Student: My target is a KH domain-containing protein from Actinomycetota, possibly one domain of a longer chain, and my binder is an antibody Fv.
Target sequence: MGDAEKVERLVGYLVTEIVERPSDVTVTMVKNRPRRVLAEVRAAKQDMGRLIGRRGRTANAIRTLAQLVCDDDWIVEIEFLD
Starting binder, heavy chain (HC) then light chain (LC): VH: QVQLVQSGAEVKKPGSSVKVSCKASGGFFSFQRASWVRQAPGQGLEWMGWILPINGRTNYAQKFQGRVIITADESSNTAYMELNSLKSEDTAVYYCAKVGFGFDSEPNTLSFNMGFIWGQGTMVTVSS VL: DIVLTQTPLSLPVSLGDQASISCRSSQSLLDSNGDNYLHWYLQKPGQSPKLLIYKASNRFSGVPDRFSGSGSGTDFTLKISRVEAEDLGVYFCSQDLGRPPVTFGAGTKLELK

Predicted starting complex, target first:
Amino acid sequence: MGDAEKVERLVGYLVTEIVERPSDVTVTMVKNRPRRVLAEVRAAKQDMGRLIGRRGRTANAIRTLAQLVCDDDWIVEIEFLD
Amino acid sequence: QVQLVQSGAEVKKPGSSVKVSCKASGGFFSFQRASWVRQAPGQGLEWMGWILPINGRTNYAQKFQGRVIITADESSNTAYMELNSLKSEDTAVYYCAKVGFGFDSEPNTLSFNMGFIWGQGTMVTVSS
Amino acid sequence: DIVLTQTPLSLPVSLGDQASISCRSSQSLLDSNGDNYLHWYLQKPGQSPKLLIYKASNRFSGVPDRFSGSGSGTDFTLKISRVEAEDLGVYFCSQDLGRPPVTFGAGTKLELK
């Protein structure tokens, strides 16, 4: 399983466990540079606060875990979009 | 949370190997570190190593480096610990443990390290 | 390696007493987010350890509110406001900063006088 697929699987799993409306979640993987991946997470507007968390702590926890599942020299970015 | 069931007790001779299994039910098997911790009779807890199943990366305590092999099978949600070249001082209860994920009660934020959720333990006795 | 020092190693009590157990770490357990990765477990005779308190002060699901954890950095305390018979056993602190190895305190045996 490639690193982008690992990130997609992880992020998809965590986000659908966090939100109230999992059917509105989409995760789109964007790879436009070597050794760099972007996960674009779309969810219902009412779930954005839950995904970001106080002072961004939830979003940062997801980013940290996503970085850990990749090889050391990858850059993993995650955007939360409504 | 994850529930962990380990394989049964084993009696081994010095110089042999043991492989203990730990089957997880529920949860995030591939994304939760699986650790192995042992406890000799009347002694404290001794961390042996961990694996992160999704990428297969392991870390071993220096004491066990070269003797322990930790593996994971994502298709069966099972982690394994193999300890080679057994000695009588390896007689212990061997626990698997996985790091819990969940929401902190306050603030309500995601935590990916809520401490260990433990299996029931597997007694390994090494005697001639 | 991060050394965790528990005191006392044995804590004789009467039922209904308040109990207090200390865990001191050789290095700070505070991460950049302000979380302390110090966890408390209870091991009853013949059982596996069970999680009581995670990240210094958070009670795990189902843990009675007579258990509380406090502290930050290097000094941590577990308190039991009124000891019950089911609370007897060995208490361990543990650190897990995500950097190997995971380490444990030597344990504190809570026992009847």
What is this target, and where does the binder sit?

Tutor: KH domains are best known for binding single-stranded RNA or DNA. The site here is mostly helical: Lys6, Arg9, Leu10, Tyr13, Leu14, Glu17 and Ile18 near the start of the chain, then Arg50, Ala61, Ile62, Leu65, Leu68 and Val69, with Met1, Cys70 and Asp71 in loops. So it is a greasy surface edged with charge. In the starting model, HC Phe28 and Phe31 in CDR-H1, Ile54 in CDR-H2, and Phe101, Phe103, Leu110 and Phe112 in CDR-H3 cover it. HC Arg57 pairs with target Asp72, HC Glu74 with target Arg9, and LC Asp35 with target Arg57. Binder residues are counted straight along each chain, not by an antibody scheme. All structures and binding outcomes we discuss come from a structure prediction model; none was measured.

Student: Trial 1 changes HC Arg57 to Lys and HC Thr109 to Leu. Is predicted binding better after that, or not?

Tutor: Not better; the prediction is essentially unchanged, so the working design stays as it is. Arg57, in CDR-H2, forms a salt bridge with target Asp72. Lys57 keeps it and adds a hydrogen bond to the backbone of Cys70. In CDR-H3, Thr109 makes only light contact around target Arg57, and Leu109 rests against that same residue. Probably little changes because Lys carries the same positive charge as Arg.

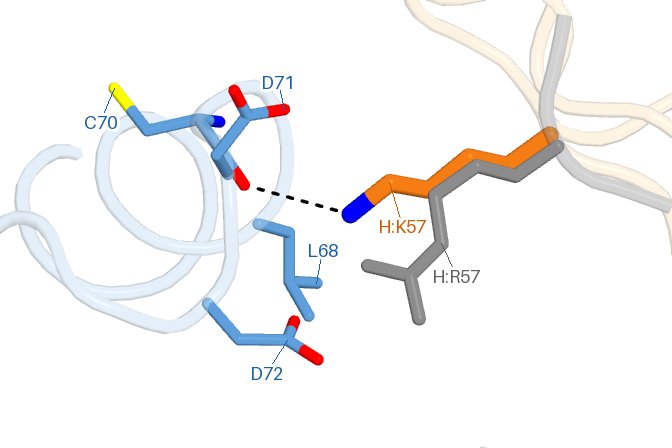
HC Arg57 to Lys, with the old side chain in gray, the new one in orange and target residues Leu68, Cys70, Asp71 and Asp72 in blue. In every panel, a dashed line is a polar contact in that particular model; only those that persist from model to model count as bonds in the text.

Student: Trial 2 changes HC Phe28 to Trp, HC Asn55 to Val and LC Asp35 to Trp. Stronger binder, weaker binder, or no change?

Tutor: Weaker binder, by prediction, and the changes are dropped. Phe28 packs against target Tyr13 and Leu14, Asn55 lightly meets Lys6, Leu68 and Val69, and LC Asp35 holds a salt bridge with target Arg57. The variant has no dependable modelled pose, so its new contacts can't be read. One likely cost is the salt bridge, since Trp has no charge to offer Arg57, but the three changes can't be separated.

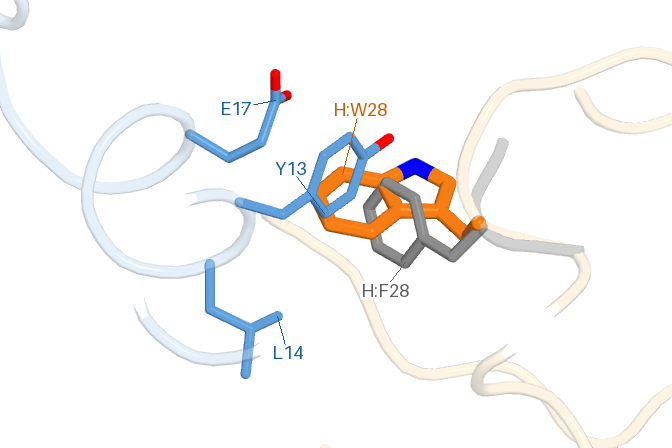
HC Phe28 to Trp, with the variant laid onto the earlier design's pose, near target residues Tyr13, Leu14 and Glu17.

Student: Trial 3 changes HC Phe28 to Ser, HC Arg57 to Lys and HC Ser111 to Val. For my report, briefly: what is the expected effect on binding?

Tutor: Expected to enhance binding, by a large margin, so all three changes enter the working design. Ser28 still lies against target Tyr13 but gives up Leu14. Lys57 now makes only light contact with Cys70, Asp71 and Asp72, and Val111 has no steady contact, as Ser111 had none. Elsewhere, HC Leu110 gains Ile18 while HC Phe101 loses Leu65. These contacts don't explain so large a gain, and no single change can claim it.

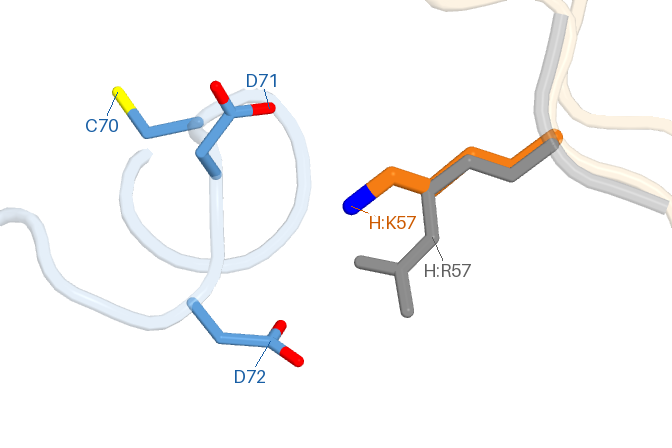
HC Arg57 to Lys, near target residues Cys70, Asp71 and Asp72.

Student: Trial 4 changes HC Ile54 to Lys and HC Leu110 to Phe. Relative to the working design, is the variant predicted to be a tighter or a looser binder?

Tutor: Looser, by a large predicted margin; the working design stands. Ile54, in CDR-H2, packs against target Lys6 and Val69, and Leu110, in CDR-H3, against Ile18 and Thr58. The variant has no reliable pose to compare. A plausible reason is charge: Lys54 would bring a positive group to a spot beside the target's own Lys6. The part played by Phe110 stays open.

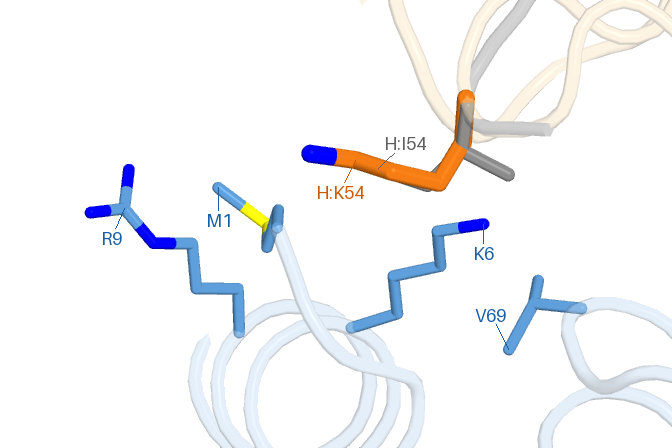
HC Ile54 to Lys, near target residues Met1, Lys6, Arg9 and Val69.

Student: Trial 5 changes HC Ser28 to Asn, HC Phe31 to Lys and HC Phe103 to Ile. Is modelled binding better, or not?

Tutor: Not. It is predicted to be much worse, and the changes are discarded. In CDR-H1, Ser28 touches target Tyr13, while Phe31 covers Arg9, Leu10 and Tyr13. Phe103, in CDR-H3, only grazes Arg50 in this model. The variant's own pose is too uncertain to read. Lys31 probably hurts, because it swaps an aromatic ring for a positive charge next to Arg9, though it isn't tested alone.

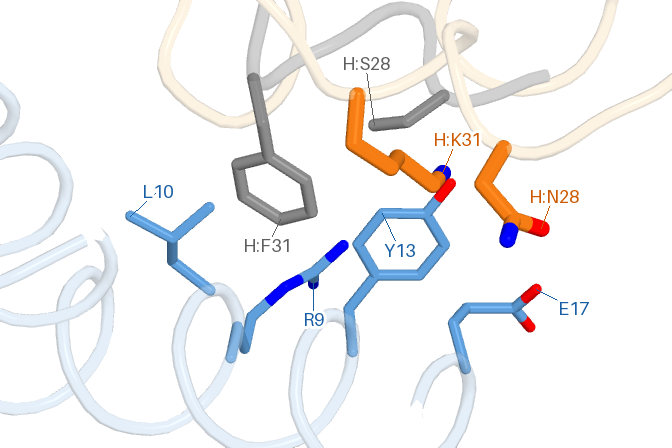
HC Phe31 to Lys and HC Ser28 to Asn, near target residues Arg9, Leu10, Tyr13 and Glu17.

Student: Trial 6 changes HC Thr109 to Leu and HC Phe116 to Asp. Which bin: stronger binder, weaker binder, or no change?

Tutor: Stronger binder, according to the prediction, and both changes are carried forward. Thr109 had no steady contact; Leu109 sits among target Leu14, Ile18, Ala61, Ile62 and Leu65. Position 116 touches nothing steadily before or after. The whole pose shifts: HC Leu52 gains Val69, Asn55 gains Lys6 and Phe101 gains Leu65, while Leu110 loses Ile18 and Phe112 loses Leu14 and Ala61. The likely reason is a greasy side chain meeting a greasy patch. In trial 1, the same Leu met only target Arg57, and no gain was predicted.

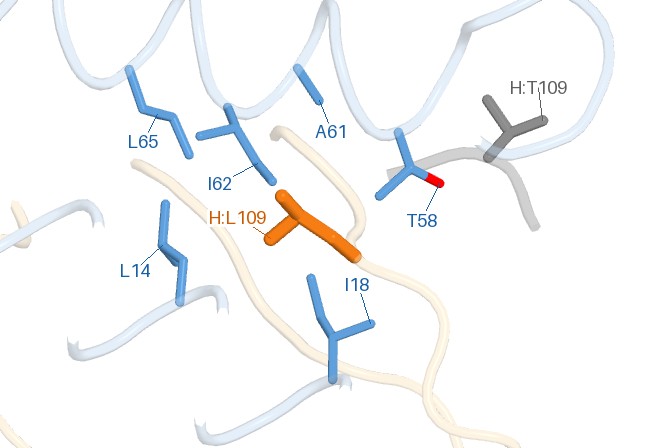
HC Thr109 to Leu, with the old binder laid onto the new pose, near target residues Leu14, Ile18, Thr58, Ala61, Ile62 and Leu65.

Student: Trial 7 changes HC Lys57 to Arg, HC Leu110 to Val and LC Asn33 to Asp. In short, what is the expected effect on binding?

Tutor: Expected to diminish binding, so the working design is kept. Lys57 makes a hydrogen bond to the backbone of target Cys70, and Arg57 makes the same one. HC position 110 and LC position 33 have no steady target contact with either residue. The contacts therefore don't explain the predicted loss.

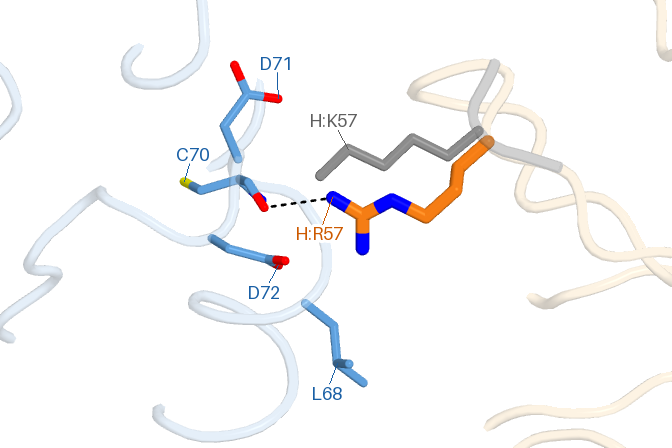
HC Lys57 to Arg, near target residues Leu68, Cys70, Asp71 and Asp72.

Student: Trial 8 changes HC Ser28 to Gln, HC Ile54 to Trp and HC Phe103 to Tyr. Tighter or looser than the working design?

Tutor: Looser, and the predicted drop is large, so nothing is kept. Ser28 lies on target Tyr13, Ile54 on Lys6 and Val69, and Phe103 now on Glu17 and Ile18. The model can't place the variant with any confidence. Trp54 may simply be too bulky for the space Ile54 fills, but the other two changes could share the blame.

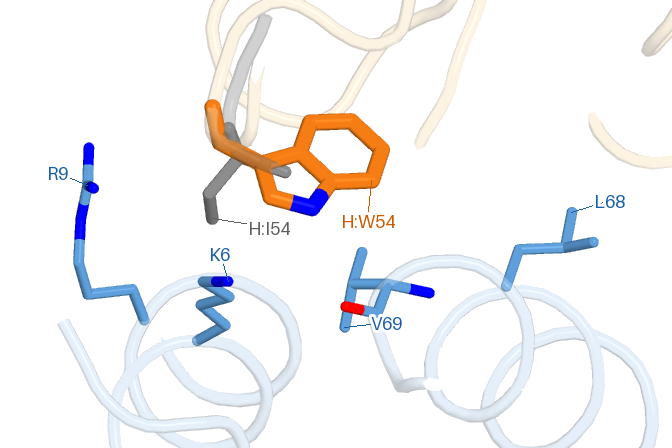
HC Ile54 to Trp, with the variant laid onto the earlier design's pose, near target residues Lys6, Arg9, Leu68 and Val69.

Student: Trial 9 changes HC Asn55 to Gln and HC Val111 to Met. Is predicted binding better, or not?

Tutor: Not; it is predicted to be far worse, and the working design remains. Asn55, in CDR-H2, packs on target Lys6 and bonds to the backbones of Leu68 and Val69. Gln55 bonds to those of Leu68 and Cys70 and packs on Val69, leaving Lys6. Met111 keeps Ala61 and Leu65 and adds Thr64. Meanwhile HC Leu52 loses Val69, and Lys57 loses its bond to Cys70. Perhaps the longer side chains crowd their neighbours, though the visible losses look small for such a large drop.

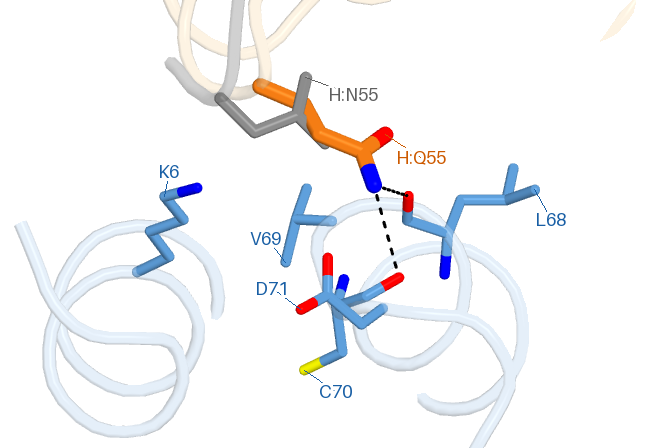
HC Asn55 to Gln, near target residues Lys6, Leu68, Val69, Cys70 and Asp71.

Student: Trial 10 changes HC Ser30 to Asp, HC Phe31 to Met and HC Ile54 to Tyr. Stronger, weaker, or no change?

Tutor: Weaker binder, with a large predicted loss, so the changes go no further. Ser30 only brushes target Arg9, Phe31 covers Arg9, Leu10 and Tyr13, and Ile54 holds Lys6 and Val69. No trustworthy pose exists for the variant. Asp30 might look attractive beside positive Arg9, yet it doesn't rescue the set. Met31 is greasy but has no aromatic ring, which may be part of the cost.

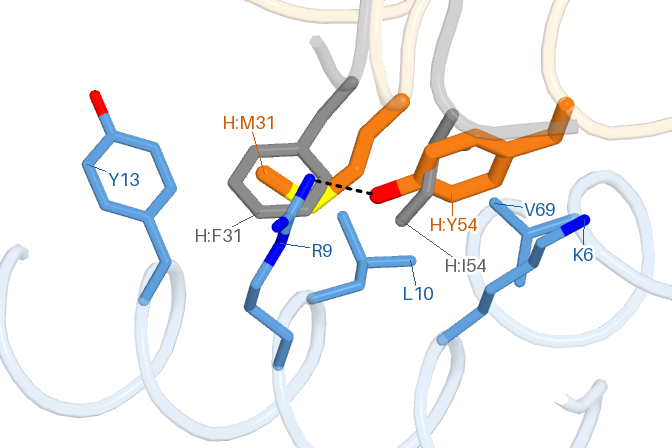
HC Ile54 to Tyr and HC Phe31 to Met, near target residues Lys6, Arg9, Leu10, Tyr13 and Val69.

Student: Trial 11 changes HC Ser30 to Gln and HC Pro107 to Tyr. What effect on binding should my report expect?

Tutor: Expected to diminish binding; the working design is unchanged. Gln30 turns a light touch on target Arg9 into a hydrogen bond. In CDR-H3, Tyr107 makes the same faint contact with Glu17 and Ile18 that Pro107 did. Nothing in the contacts accounts for the predicted loss, a reminder that an added hydrogen bond doesn't guarantee a better design.

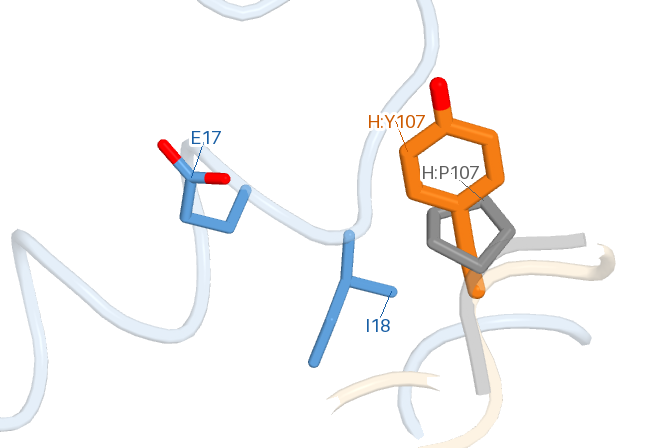
HC Pro107 to Tyr, near target residues Glu17 and Ile18.

Student: Trial 12 changes HC Gly102 to Ala, HC Glu106 to Asp and HC Met114 to Ala, all in CDR-H3. Tighter or looser?

Tutor: Tighter, by prediction, and the three changes join the working design. Only Glu106 was near the target, lightly touching Arg50, and the shorter Asp106 has no steady contact. Positions 102 and 114 have none before or after. The contacts don't show where the gain comes from, and the changes aren't separated.

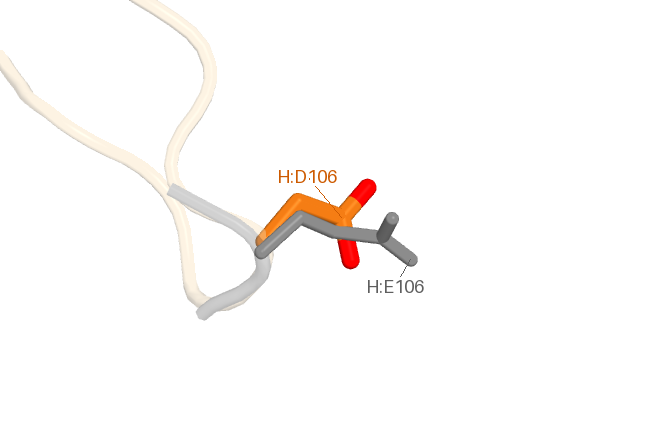
HC Glu106 to Asp, with no target residue close enough to be drawn.

Student: Trial 13 changes HC Ala34 to Asn, LC Tyr37 to Gln and LC Leu97 to Thr. Is modelled binding better, or not?

Tutor: Better, yes, by prediction, and all three are kept. None of these positions, in CDR-H1, CDR-L1 and CDR-L3, steadily touches the target with either residue. Elsewhere, HC Ser28 packs on Tyr13 and Ser30 bonds to Arg9, while Asn55 loses its bonds to the backbones of Leu68 and Val69, and Lys57 loses its salt bridge with Asp72. That is a mixed exchange, so the reason for the gain stays unclear.

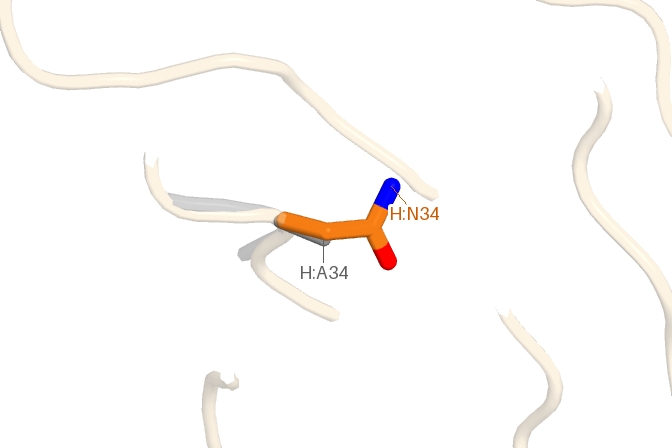
HC Ala34 to Asn, with no target residue close enough to be drawn.

Student: Trial 14 changes HC Ser28 to Ile, HC Asn55 to Asp and HC Leu109 to Thr. Which bin does it fall in?

Tutor: Weaker binder, by a large predicted margin; the working design holds. Ser28 lies on target Tyr13, Asn55 on Lys6, and Leu109 among Leu14, Ala61, Ile62 and Leu65. The variant's pose is too unsure to interpret. Putting a smaller, more polar Thr back against that greasy patch probably costs contact, though the other two changes may contribute.

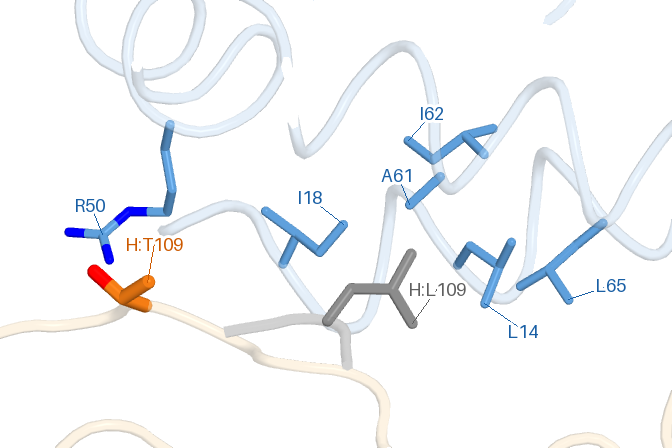
HC Leu109 to Thr, with the variant laid onto the earlier design's pose, near target residues Leu14, Ile18, Arg50, Ala61, Ile62 and Leu65.

Student: Trial 15 changes HC Gly27 to Lys, HC Ile54 to Ala and HC Phe101 to Met. Briefly, what is the expected effect?

Tutor: Expected to diminish binding, so the changes are set aside. Lys27 firms up a light contact with target Tyr13, and Met101 keeps Phe101's partners, Tyr13, Leu14 and Leu65. Ala54 retains Val69 but loses Lys6 and Arg9. HC Phe103 gains Tyr13, and Asn55 loses Lys6. The likeliest weakness is that Ala is too small to cover what Ile covers.

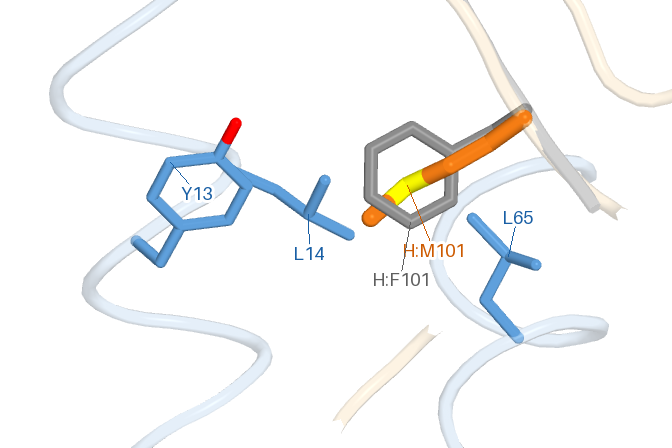
HC Phe101 to Met, near target residues Tyr13, Leu14 and Leu65.

Student: Trial 16 changes HC Phe101 to Val, HC Phe103 to His and HC Asp106 to Trp. Tighter or looser than the working design?

Tutor: Looser, with a large predicted drop, and nothing carries over. Phe101 packs on target Tyr13, Leu14 and Leu65, and Phe103 on Leu14, Glu17 and Ile18; Asp106 only skims Arg50. In the variant, none of the three has a steady contact. The pose shifts, and Leu109 loses Ala61 and Leu65. New hydrogen bonds from Asn55 and Lys57 to the backbones of Leu68 and Cys70 don't make up for it, probably because so much greasy contact is gone.

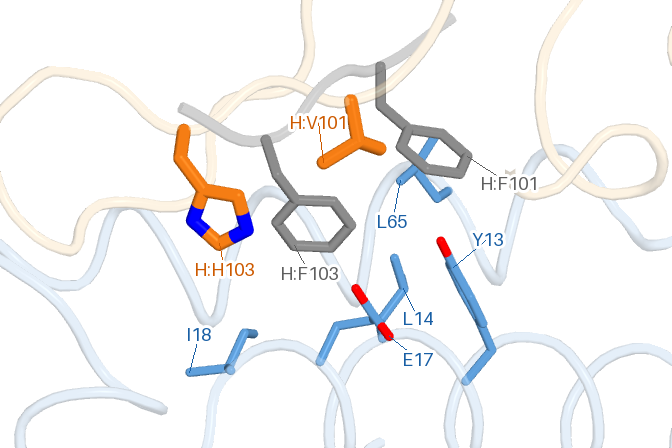
HC Phe101 to Val and HC Phe103 to His, near target residues Tyr13, Leu14, Glu17, Ile18 and Leu65.

Student: Trial 17 changes HC Gly27 to Ser, HC Ile54 to Leu and HC Phe101 to Leu. Is predicted binding better, or not?

Tutor: Not. It's predicted to be worse, and the working design stays. Leu54 keeps all of Ile54's partners: target Lys6, Arg9 and Val69. Ser27 touches Tyr13 and Glu17 only lightly. Leu101 loses Tyr13 and barely holds Leu14 and Leu65. Asn55 gains a bond to the backbone of Val69, and Phe103 gains Tyr13. The smaller, ringless Leu101 is a likely cause, though not an isolated one.

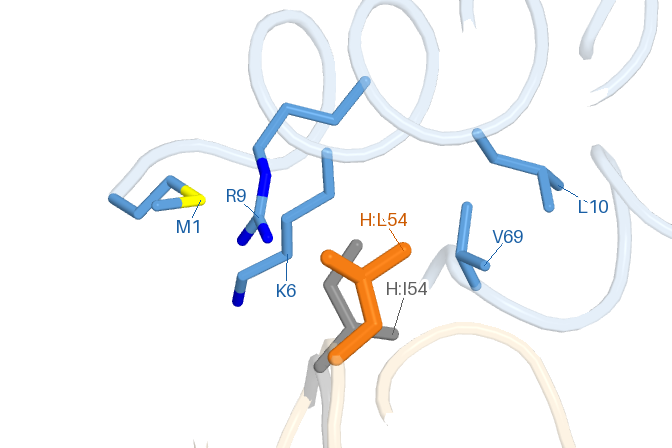
HC Ile54 to Leu, near target residues Met1, Lys6, Arg9, Leu10 and Val69.

Student: So which design finishes as the best?

Tutor: The one from trial 13, predicted to bind far better than the start. It combines the changes kept in trials 3, 6, 12 and 13.
Final design: VH: QVQLVQSGAEVKKPGSSVKVSCKASGGSFSFQRNSWVRQAPGQGLEWMGWILPINGKTNYAQKFQGRVIITADESSNTAYMELNSLKSEDTAVYYCAKVGFAFDSDPNLLVFNAGDIWGQGTMVTVSS VL: DIVLTQTPLSLPVSLGDQASISCRSSQSLLDSNGDNQLHWYLQKPGQSPKLLIYKASNRFSGVPDRFSGSGSGTDFTLKISRVEAEDLGVYFCSQDTGRPPVTFGAGTKLELK

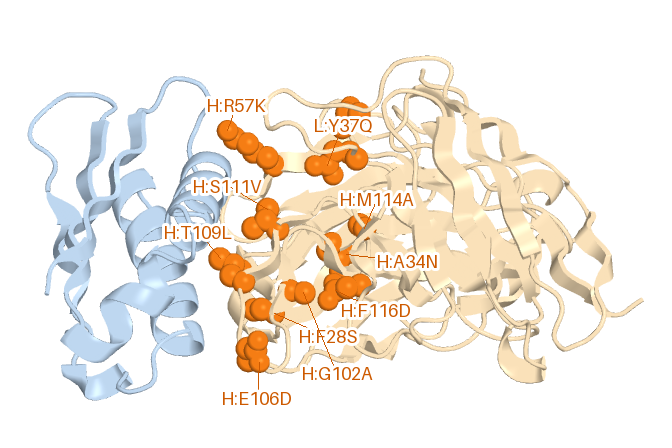
The whole final complex, with the target pale blue, the binder pale orange and the side chains that differ from the start shown as orange spheres.

Student: What does this target want from a binder, then?

Tutor: The predictions favor a greasy heavy-chain surface with a few well-placed polar contacts at its edge. In CDR-H3, keep Phe at 101 and 103, facing target Tyr13, Leu14, Glu17, Ile18 and Leu65; every replacement tried there came in a set predicted to be worse. Leu109 suits the patch of Leu14, Ala61, Ile62 and Leu65, provided the pose brings it there, and Val111 sits beside it on Ala61 and Leu65.

In CDR-H1, Phe31 covers Arg9, Leu10 and Tyr13, and neither Lys nor Met served in its place. Small Ser28 is favored against Tyr13; sets with Trp, Asn, Gln or Ile there all fared worse. In CDR-H2, Ile54 suits Lys6, Arg9 and Val69: Lys, Trp, Tyr, Ala and Leu all appeared in losing sets. Asn55 is best left alone, and a positive residue at 57 can meet the acidic Asp71 and Asp72, with the choice between Lys and Arg unsettled. HC Glu74 and Ser30 both engage Arg9.

Avoid adding positive charge beside Lys6 and Arg9, trimming the Phe residues, or trusting one new hydrogen bond to offset lost greasy contact. Hold these lessons loosely, because every trial changed several residues at once. Some predicted gains, such as those from trials 12 and 13, came from positions that don't touch the target, and the contacts don't say why.